# Designing a Helical Minibinder against a Lactobacillus Phosphoesterase

The surface covered here is mostly greasy, with polar and charged groups around it. Leucines, valine, isoleucines and phenylalanines from strands and loops make up its core, while arginine, glutamate, asparagine and glutamine side chains offer charge and hydrogen bonds. The target is a phosphoesterase from an unclassified Lactobacillus, and the binder is an 83-residue helical minibinder. Every structure, and every gain, loss or neutral effect described below, is a computational estimate, not a measurement.

Target sequence: MRILICSDAHGDEAILLDKLNKYPDFDHYFYLGDSELMENNLIFDKFVAVLGNMDYGDFPETVDLKDRGINFFLTHGHLFEVNRNLENLRAEAKKVGADVICFGHTHLLTVQEIDQQLIINPGSISQPRNFIQEKGTYVILEITDTTYQVFCYNRADQLLELPQNPLIFERTK

Starting binder sequence: QFKAILEFYNFHYKKFYELYKTLPENPENYEKYKEIAEQIETYLSQMQEPEFKEIRKKYEKLLEQFRERIRELEEEEERERRQ

Predicted structure:
């Protein structure tokens, strides 16, 4: 199973379309908010999108998605105070039995695993906050029978120079 | 698993530390210092588990170093306004 994860494009429709064209045969396409595009934009025929704090469109605040026994919880994160810590986000995801939590808002690439929850923020594809990702970022999640593999890219489609990329996590279910 | 996560945060720590060493402490960089401090705070907030104790100490020290420079720049701006 392969999943494209993007967030926080802030009006950059072209970069989102570019990634859809580059990865046409993925199982899922997640967009974690703050597109500042209308919900009737054709990219949202592919992207499952959530409402960000800068969005005025009719997007859901959260999405629960299940595929092949894996539960995904999608949200922008602004409703759960993710700038302060991840406690409220994790608690909400636990209520729905999420295995994989995807969020945005902070514009900071985040990959964590806590209490069998894989937590991913793809960063901003358009407006990264830290100076170590001078280009925007996105994530490809590859799920095998035994692993989660988290590939972190810059918007120019180069793997980030992390000590481990992809980051590899063993599945417990 | 935890080792990969720890390496992720250590990698970012090193990048923030290089910015601390290389970014000139002058008024032009005041907003940059504030943005970096906010980023350090955000990553620090993600490391609540006891296993992060040592890396949290490194981030906390670096955050205080950035805050000191922010305070120094604010004090310099106030002195210039009084003149």
């Amino acid at each position: 199973m392969r999943i494209l994860i993007c967030s926080d494009a802030h009006g950059d429709e072209a970069i989102l379309l570019d990634k859809l064209n580059k990865y046409p045969d993925f199982d899922h396409y997640f967009y974690l908010g703050d597109s500042e595009l209308m919900e009737n934009n054709l990219i949202f025929d592919k992207f499952v999108a959530v409402l960000g704090n800068m969005d005025y469109g009719d997007f859901p605040e959260t999405v629960d998605l299940k595929d092949r026994g894996i539960n995904f919880f999608l949200t922008h994160g602004h409703l759960f105070e993710v700038n302060r810590n991840l406690e409220n986000l994790r608690a909400e995801a636990k209520k729905v039995g999420a295995d994989v939590i995807c969020f945005g808002h902070t514009h900071l690439l985040t990959v964590q695993e806590i209490d069998q929850q894989l937590i991913i923020n793809p960063g901003s594809i358009s407006q990264p906050r830290n100076f170590i990702q001078e280009k925007g970022t996105y994530v490809i999640l590859e799920i095998t029978d035994t692993t989660y593999q988290v590939f972190c890219y810059n918007r120019a489609d180069q793997l980030l120079e992390l000590p481990q990329n992809p980051l590899i996590f063993e599945r417990t279910k | 698993q935890f080792k990969a996560i720890l390496e992720f945060y250590n990698f970012h720590y090193k990048k923030f530390y290089e910015l601390y060493k290389t970014l000139p402490e002058n008024p032009e960089n005041y907003e940059k210092y504030k943005e970096i401090a906010e980023q350090i705070e955000t990553y620090l907030s993600q490391m609540q588990e006891p296993e992060f104790k040592e890396i949290r100490k490194k981030y906390e020290k670096l955050l205080e170093q950035f805050r000191e420079r922010i305070r120094e720049l604010e004090e310099e701006e106030e002195r210039e306004r009084r003149q």

In the starting model, two binder helices make most of the contacts. On helix 1, Phe8 lies against target Leu109, Thr110 and Leu162, and Phe11 against Glu161, Leu162 and Pro163. On helix 2, Tyr43 rests on target Leu108 and hydrogen-bonds to the backbone of Leu109, while Gln46 reaches Leu86 and Thr110. Each mutant below is compared with the baseline, the best design so far.

## A4S, Q46L and F52H

Introduced together into this binder, A4S, Q46L and F52H are predicted to be a severe setback for binding. The model no longer places the binder confidently, so the new contacts cannot be read. In the baseline, Gln46 hydrogen-bonds to target Thr110, and its backbone bonds to Gln112; Ala4 and Phe52 make only light contact. Leucine cannot replace the side-chain hydrogen bond, which may contribute, but the three substitutions are not separated. The baseline stays as it was.

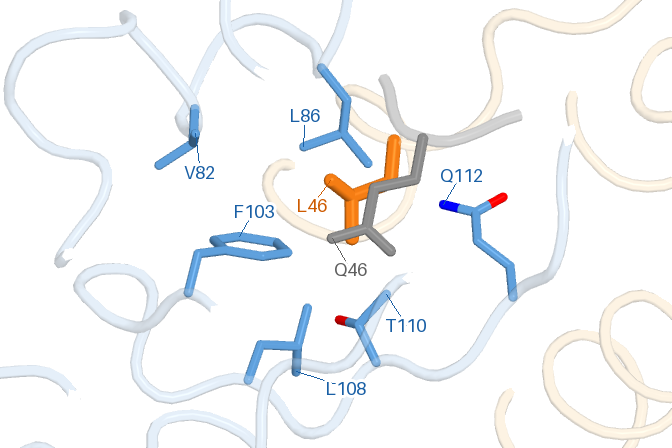
Close-up of Q46L, with the old side chain in gray, the new one in orange and target residues Val82, Leu86, Phe103, Leu108, Thr110 and Gln112 in blue. Each close-up shows one of several predicted models, with close polar atoms joined by dashes; a bond that most other predictions lack is treated as absent in the text.

## Q39L

Q39L, compared with the baseline, is predicted to reduce affinity for the target. On helix 2, Gln39 touches target Leu108 and Asn130. Leu39 keeps Leu108, loses Asn130 and gains Arg129 and Phe131. Elsewhere, binder Ser45 loses its hydrogen bond to the backbone of Arg84 and its contact with Asn85. A likely reason is that leucine offers no polar group to a neighborhood containing Asn130 and Arg129. The substitution is not kept.

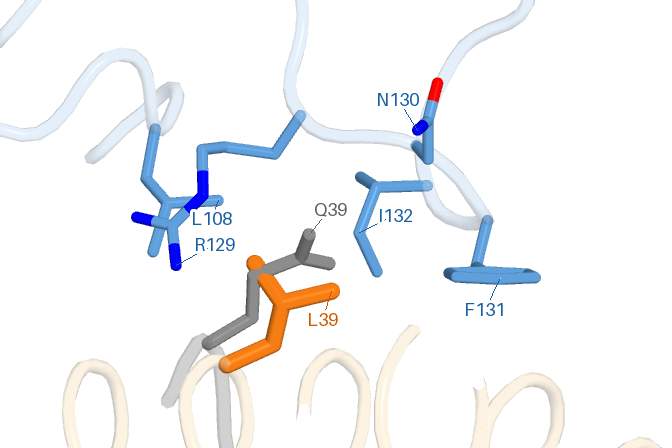
Close-up of Q39L beside target residues Leu108, Arg129, Asn130, Phe131 and Ile132.

## T42I

Due to T42I, the interaction is predicted to be reinforced. Thr42, also on helix 2, sits against target Thr106 and Leu108. Ile42 keeps both and adds Asn83, while binder Glu38 gains a salt bridge with target Arg129. The larger, greasier side chain probably fills more of the space beside Leu108. T42I is carried forward in the new baseline.

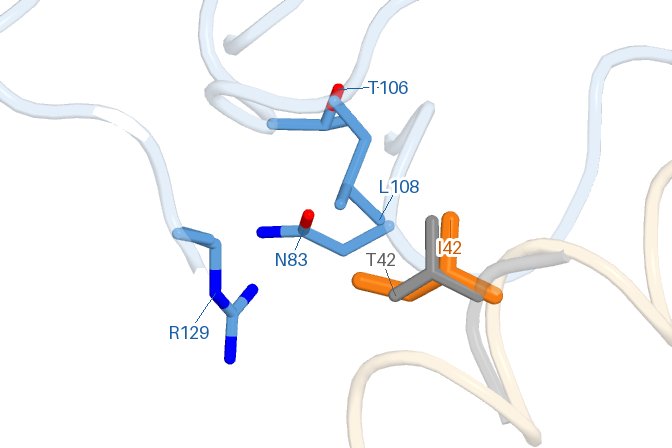
Close-up of T42I beside target residues Asn83, Thr106, Leu108 and Arg129.

## Q48K

Introduced into this binder, Q48K is predicted to be a neutral change for binding. Gln48 lies in a loop and has no steady contact with the target; Lys48 only grazes Asn85 and Glu87. Contact this light probably adds little, even with the opposite charge of Glu87 nearby. The baseline is unchanged.

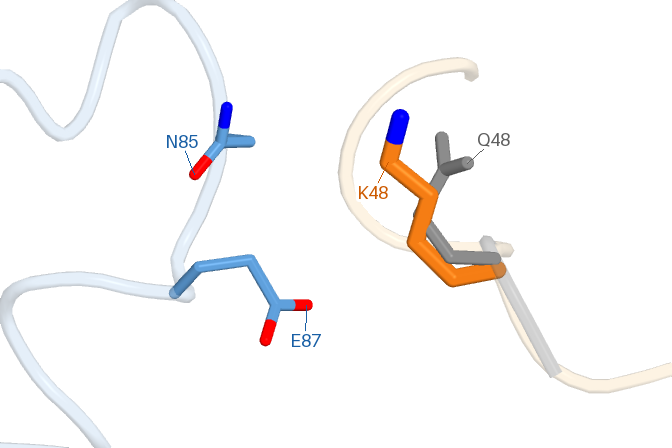
Close-up of Q48K beside target residues Asn85 and Glu87.

## L19H and E35K

The pair L19H and E35K, compared with the baseline, is predicted to reduce affinity for the target. His19, on helix 1, still rests on target Phe131, as Leu19 did. On helix 2, Glu35 has a salt bridge with target Arg129; Lys35 gives it up and lies against Phe131 instead. Glu38 loses its own salt bridge with Arg129, though Ile36 gains contact with Phe131. Lysine carries the same charge as Arg129, a plausible source of the loss, but the pair was not split. Neither substitution is kept.

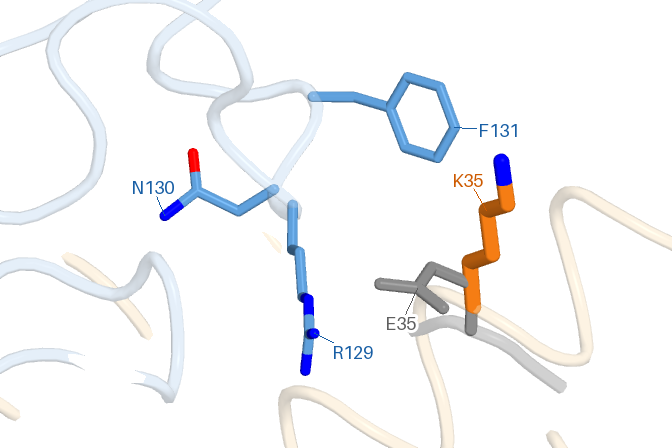
Close-up of E35K beside target residues Arg129, Asn130 and Phe131.

## Q1D, E7L and F8Y

Due to Q1D, E7L and F8Y together, the interaction is predicted to be badly undermined. Gln1 hydrogen-bonds to target Glu113 and rests on Phe169, whereas Asp1 only skims Phe169. Leu7 loses Glu7's contact with Pro163 and its hydrogen bond to Gln164, though it still lies against Gln164. Tyr8 gains a hydrogen bond to the backbone of Leu109 and keeps Leu109, Leu162 and Leu167, but loses Thr110. Placing an acid near Glu113 brings like charges together, which may hurt; the share of each substitution is unknown. The baseline stands.

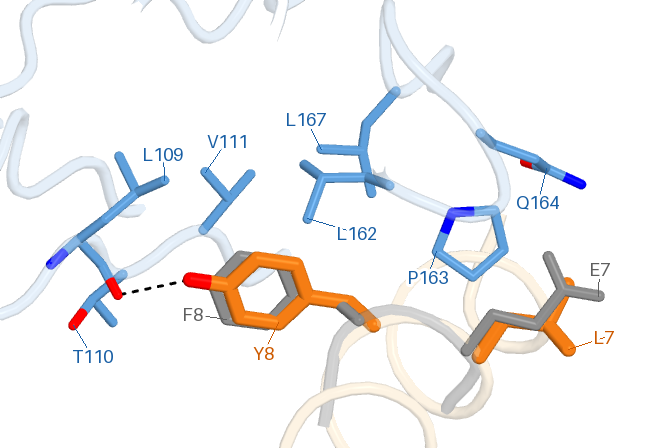
Close-up of F8Y and E7L beside target residues Leu109, Thr110, Val111, Leu162, Pro163, Gln164 and Leu167.

## E7Y and E38G

Introduced together into this binder, E7Y and E38G are predicted to be a setback for binding. Tyr7 stays against target Pro163 and Gln164 but lacks Glu7's hydrogen bond to Gln164. Gly38 has no side chain with which to replace Glu38's salt bridge to Arg129. That lost charge pair is a reasonable suspect, though the mutant cannot separate it from E7Y. Neither change is carried forward.

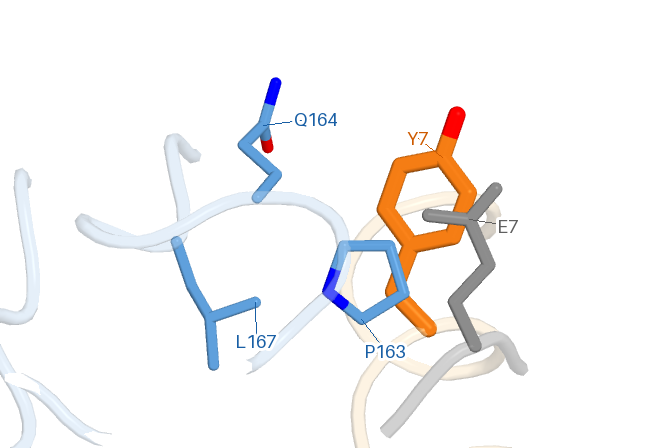
Close-up of E7Y beside target residues Pro163, Gln164 and Leu167.

## F8S and E35Q

The pair F8S and E35Q, compared with the baseline, is predicted to reduce affinity for the target greatly. The binder is again not placed with confidence, so no new contacts can be described. What is at stake is clear from the baseline: Phe8 covers target Leu109, Thr110, Leu162 and Leu167, and Glu35 pairs with Arg129. Serine is too small and polar to replace phenylalanine on that greasy patch, a likely contributor. The baseline is retained.

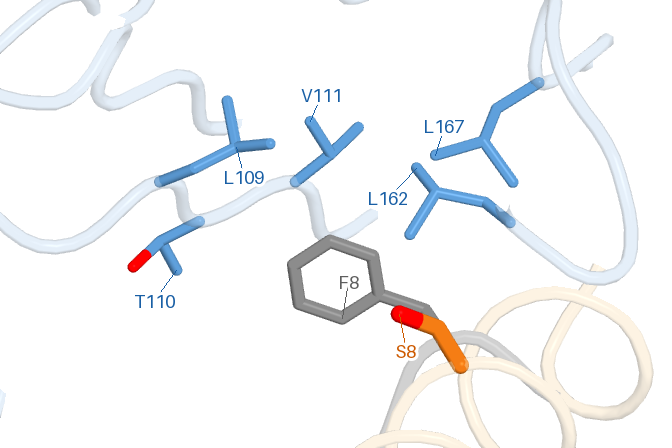
Close-up of F8S beside target residues Leu109, Thr110, Val111, Leu162 and Leu167.

## Q1Y, E35Y and F52T

Due to Q1Y, E35Y and F52T together, the interaction is predicted to be undermined. Tyr1 still rests on target Phe169 but loses Gln1's hydrogen bond to Glu113. Tyr35 lies against Arg129 without the salt bridge that Glu35 made. Thr52 loses only Phe52's faint contact with Gln112. An uncharged tyrosine cannot pair with Arg129 as glutamate does, which may matter, but the three effects remain entangled. The baseline does not change.

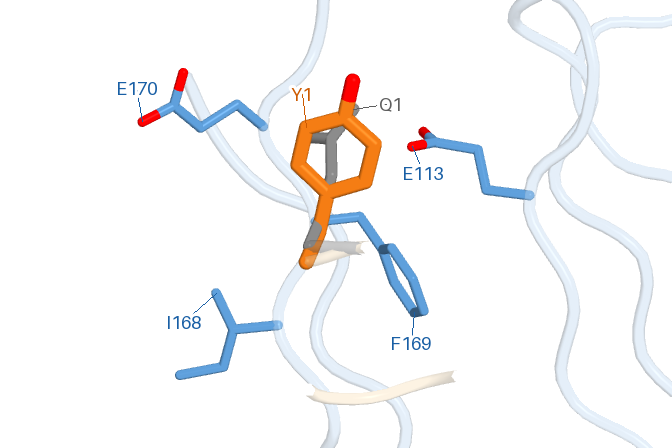
Close-up of Q1Y beside target residues Glu113, Ile168, Phe169 and Glu170.

## A4S

Introduced into this binder, A4S is predicted to be a neutral change for binding. Near the start of helix 1, Ala4 lightly touches target Gln164 and Leu167; Ser4 hydrogen-bonds to Gln164 instead. The polar gain may offset the lost greasy contact. This result also makes A4S an unlikely sole cause of the earlier collapse alongside Q46L and F52H. The baseline keeps Ala4.

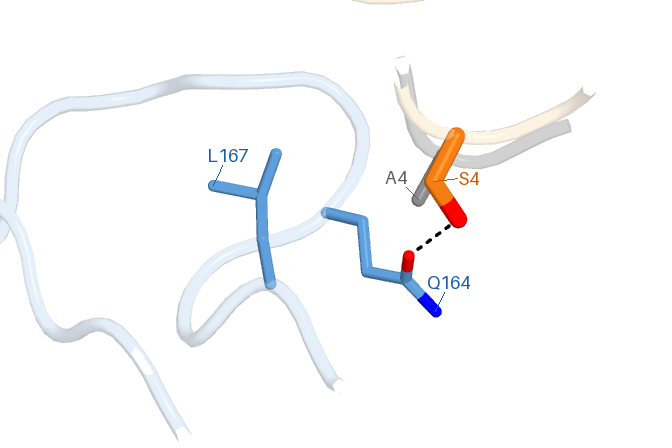
Close-up of A4S beside target residues Gln164 and Leu167.

## F11W and Q46Y

The pair F11W and Q46Y, compared with the baseline, is predicted to enhance affinity for the target. Trp11 keeps Phe11's contacts with target Glu161, Leu162 and Pro163, adds Ile132, and hydrogen-bonds to the backbone of Glu161. Tyr46 gives up Gln46's side-chain hydrogen bond to Thr110 but gains one to the backbone of Val82, and it lies against Asn85, Leu86, Phe103 and Thr110. Its own backbone still bonds to Gln112. Both new side chains combine a broad aromatic face with a polar group, which seems to suit this mixed surface. Their separate contributions are unknown, and both enter the new baseline.

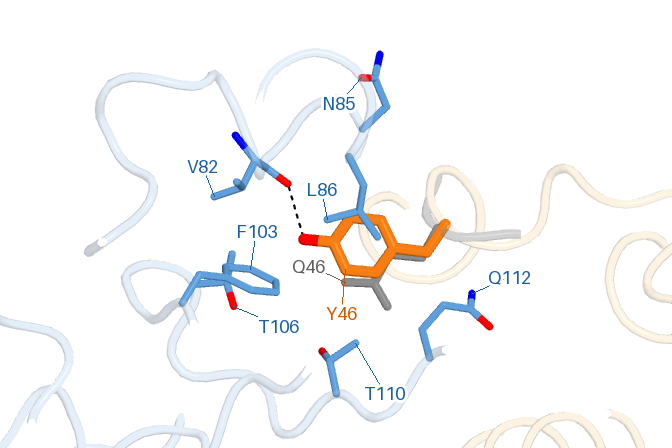
Close-up of Q46Y beside target residues Val82, Asn85, Leu86, Phe103, Thr106, Thr110 and Gln112.

## Q1M and E35Q

Due to Q1M and E35Q together, the interaction is predicted to be essentially undisturbed. Gln1 now makes only light contacts, and Met1 retains those with target Glu113, Ile168 and Phe169. Gln35 loses touch with Arg129, and Glu38's salt bridge to Arg129 disappears too. The contacts do not explain why these losses carry no predicted cost. The baseline remains in place.

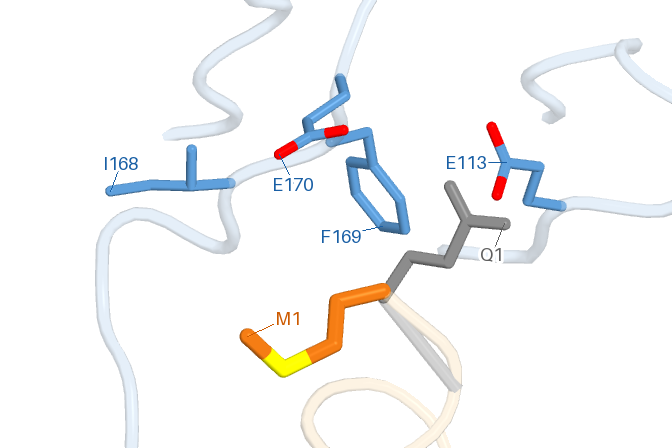
Close-up of Q1M beside target residues Glu113, Ile168, Phe169 and Glu170.

## K15Q

Introduced into this binder, K15Q is predicted to be a neutral change for binding. Lys15, on helix 1, has no steady contact in this baseline, while Gln15 settles against target Ile132. A polar side chain probably gains little from a greasy neighbor. Lys15 stays in the baseline.

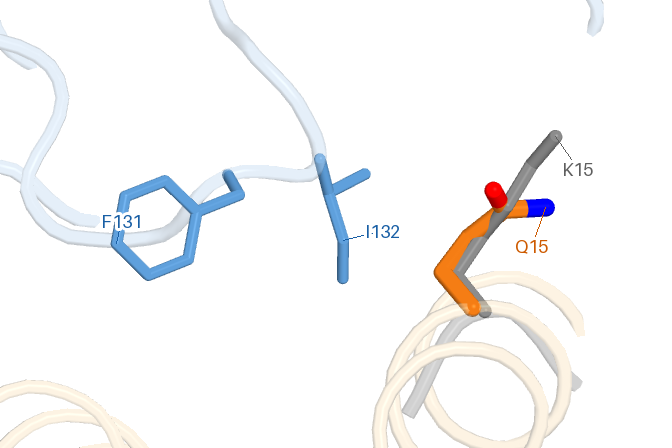
Close-up of K15Q beside target residues Phe131 and Ile132.

## E38D and Y43M

The pair E38D and Y43M, compared with the baseline, is predicted to reduce affinity for the target greatly. Asp38 keeps the negative charge but loses the salt bridge with target Arg129. Met43 still touches Leu108 but loses Tyr43's hydrogen bond to the backbone of Leu109. Methionine has no hydroxyl to restore that bond, and aspartate is shorter than glutamate; either could contribute. Neither substitution is adopted.

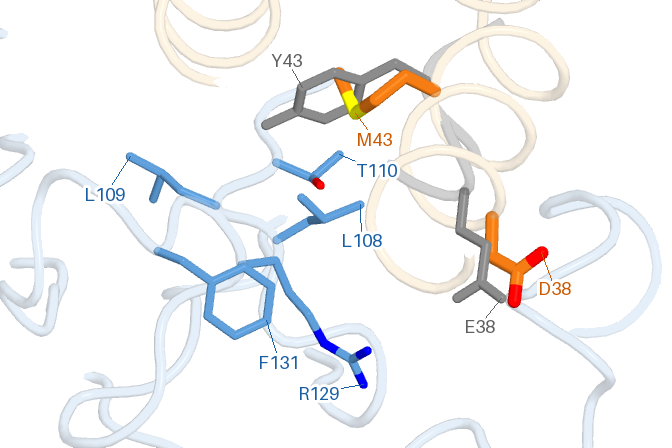
Close-up of Y43M and E38D beside target residues Leu108, Leu109, Thr110, Arg129 and Phe131.

## Q1S, I5S and E7L

Due to Q1S, I5S and E7L together, the interaction is predicted to be reinforced. Ser5 gives up Ile5's contact with target Phe169, stays against Gln112 and hydrogen-bonds to the backbone of Glu113. Ser1 makes only light contacts, as Gln1 did. Leu7 rests on Gln164 but loses Glu7's hydrogen bond to it and the contact with Pro163. Nearby, Ala4 gains Phe169 and Phe8 gains Val111, while Phe8 loses Leu162. The small, polar Ser5 may suit the exposed backbone there, but no single substitution can claim the gain. All three are carried forward.

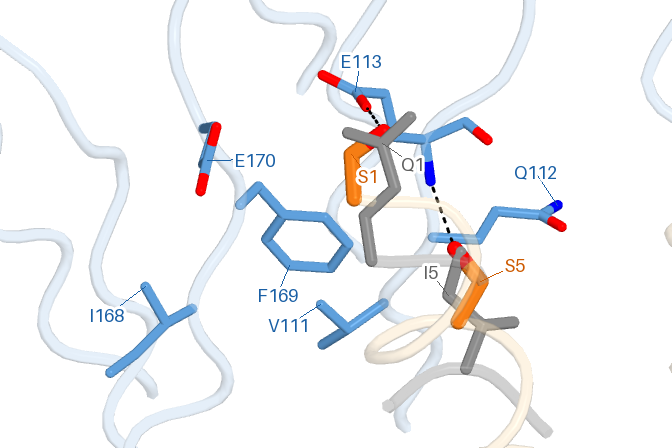
Close-up of I5S and Q1S beside target residues Val111, Gln112, Glu113, Ile168, Phe169 and Glu170.

## The Final Design

The last baseline is the best design overall. It combines Q1S, I5S, E7L, F11W, T42I and Q46Y, and is predicted to bind far better than the start, through a confidently modelled interface.

Final binder sequence: SFKASLLFYNWHYKKFYELYKTLPENPENYEKYKEIAEQIEIYLSYMQEPEFKEIRKKYEKLLEQFRERIRELEEEEERERRQ

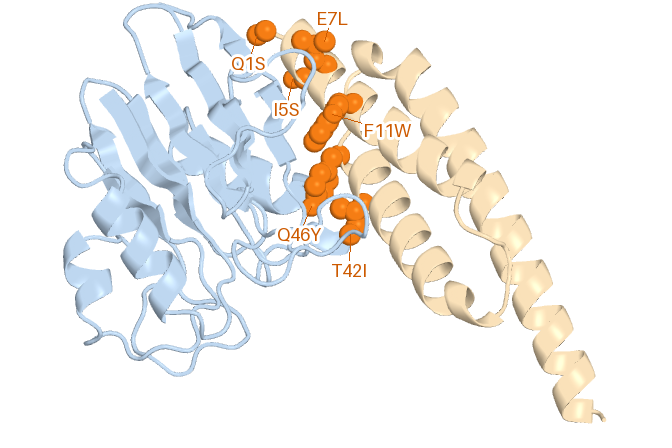
The whole final complex, with the target in pale blue, the binder in pale orange and the side chains that differ from the start as orange spheres.

## What This Target Wants from a Binder

The predictions favor a greasy, largely aromatic center with polar groups placed around it. At position 8, they favor phenylalanine over the target's leucine-rich patch: both mutants that alter it fare far worse, though always with other changes. Position 11 appears to suit tryptophan, and position 46 tyrosine, each pairing an aromatic surface with a hydrogen bond to the target's backbone. Tyr43 offers the same combination and is best kept.

Position 42 gives the clearest gain, since T42I was tried alone: a bulky aliphatic side chain is favored beside Leu108. Position 39 gives the clearest single loss, and favors glutamine over leucine.

Near Arg129, glutamate at 38 is the prudent choice, as both mutants that change it are predicted to weaken binding. Glutamate at 35 is reasonable too, but E35Q is tolerated alongside Q1M, so its salt bridge may not be essential. Lysine there is best avoided.

At the start of helix 1, serine at 5 belongs to a favorable set. Leucine at 7 appears in both a favorable and a very unfavorable set, so its value is unsettled. Position 1 tolerates methionine or serine, while aspartate near Glu113 looks risky. Positions 4, 15 and 48 tolerate the single substitutions tried, and offer little predicted gain.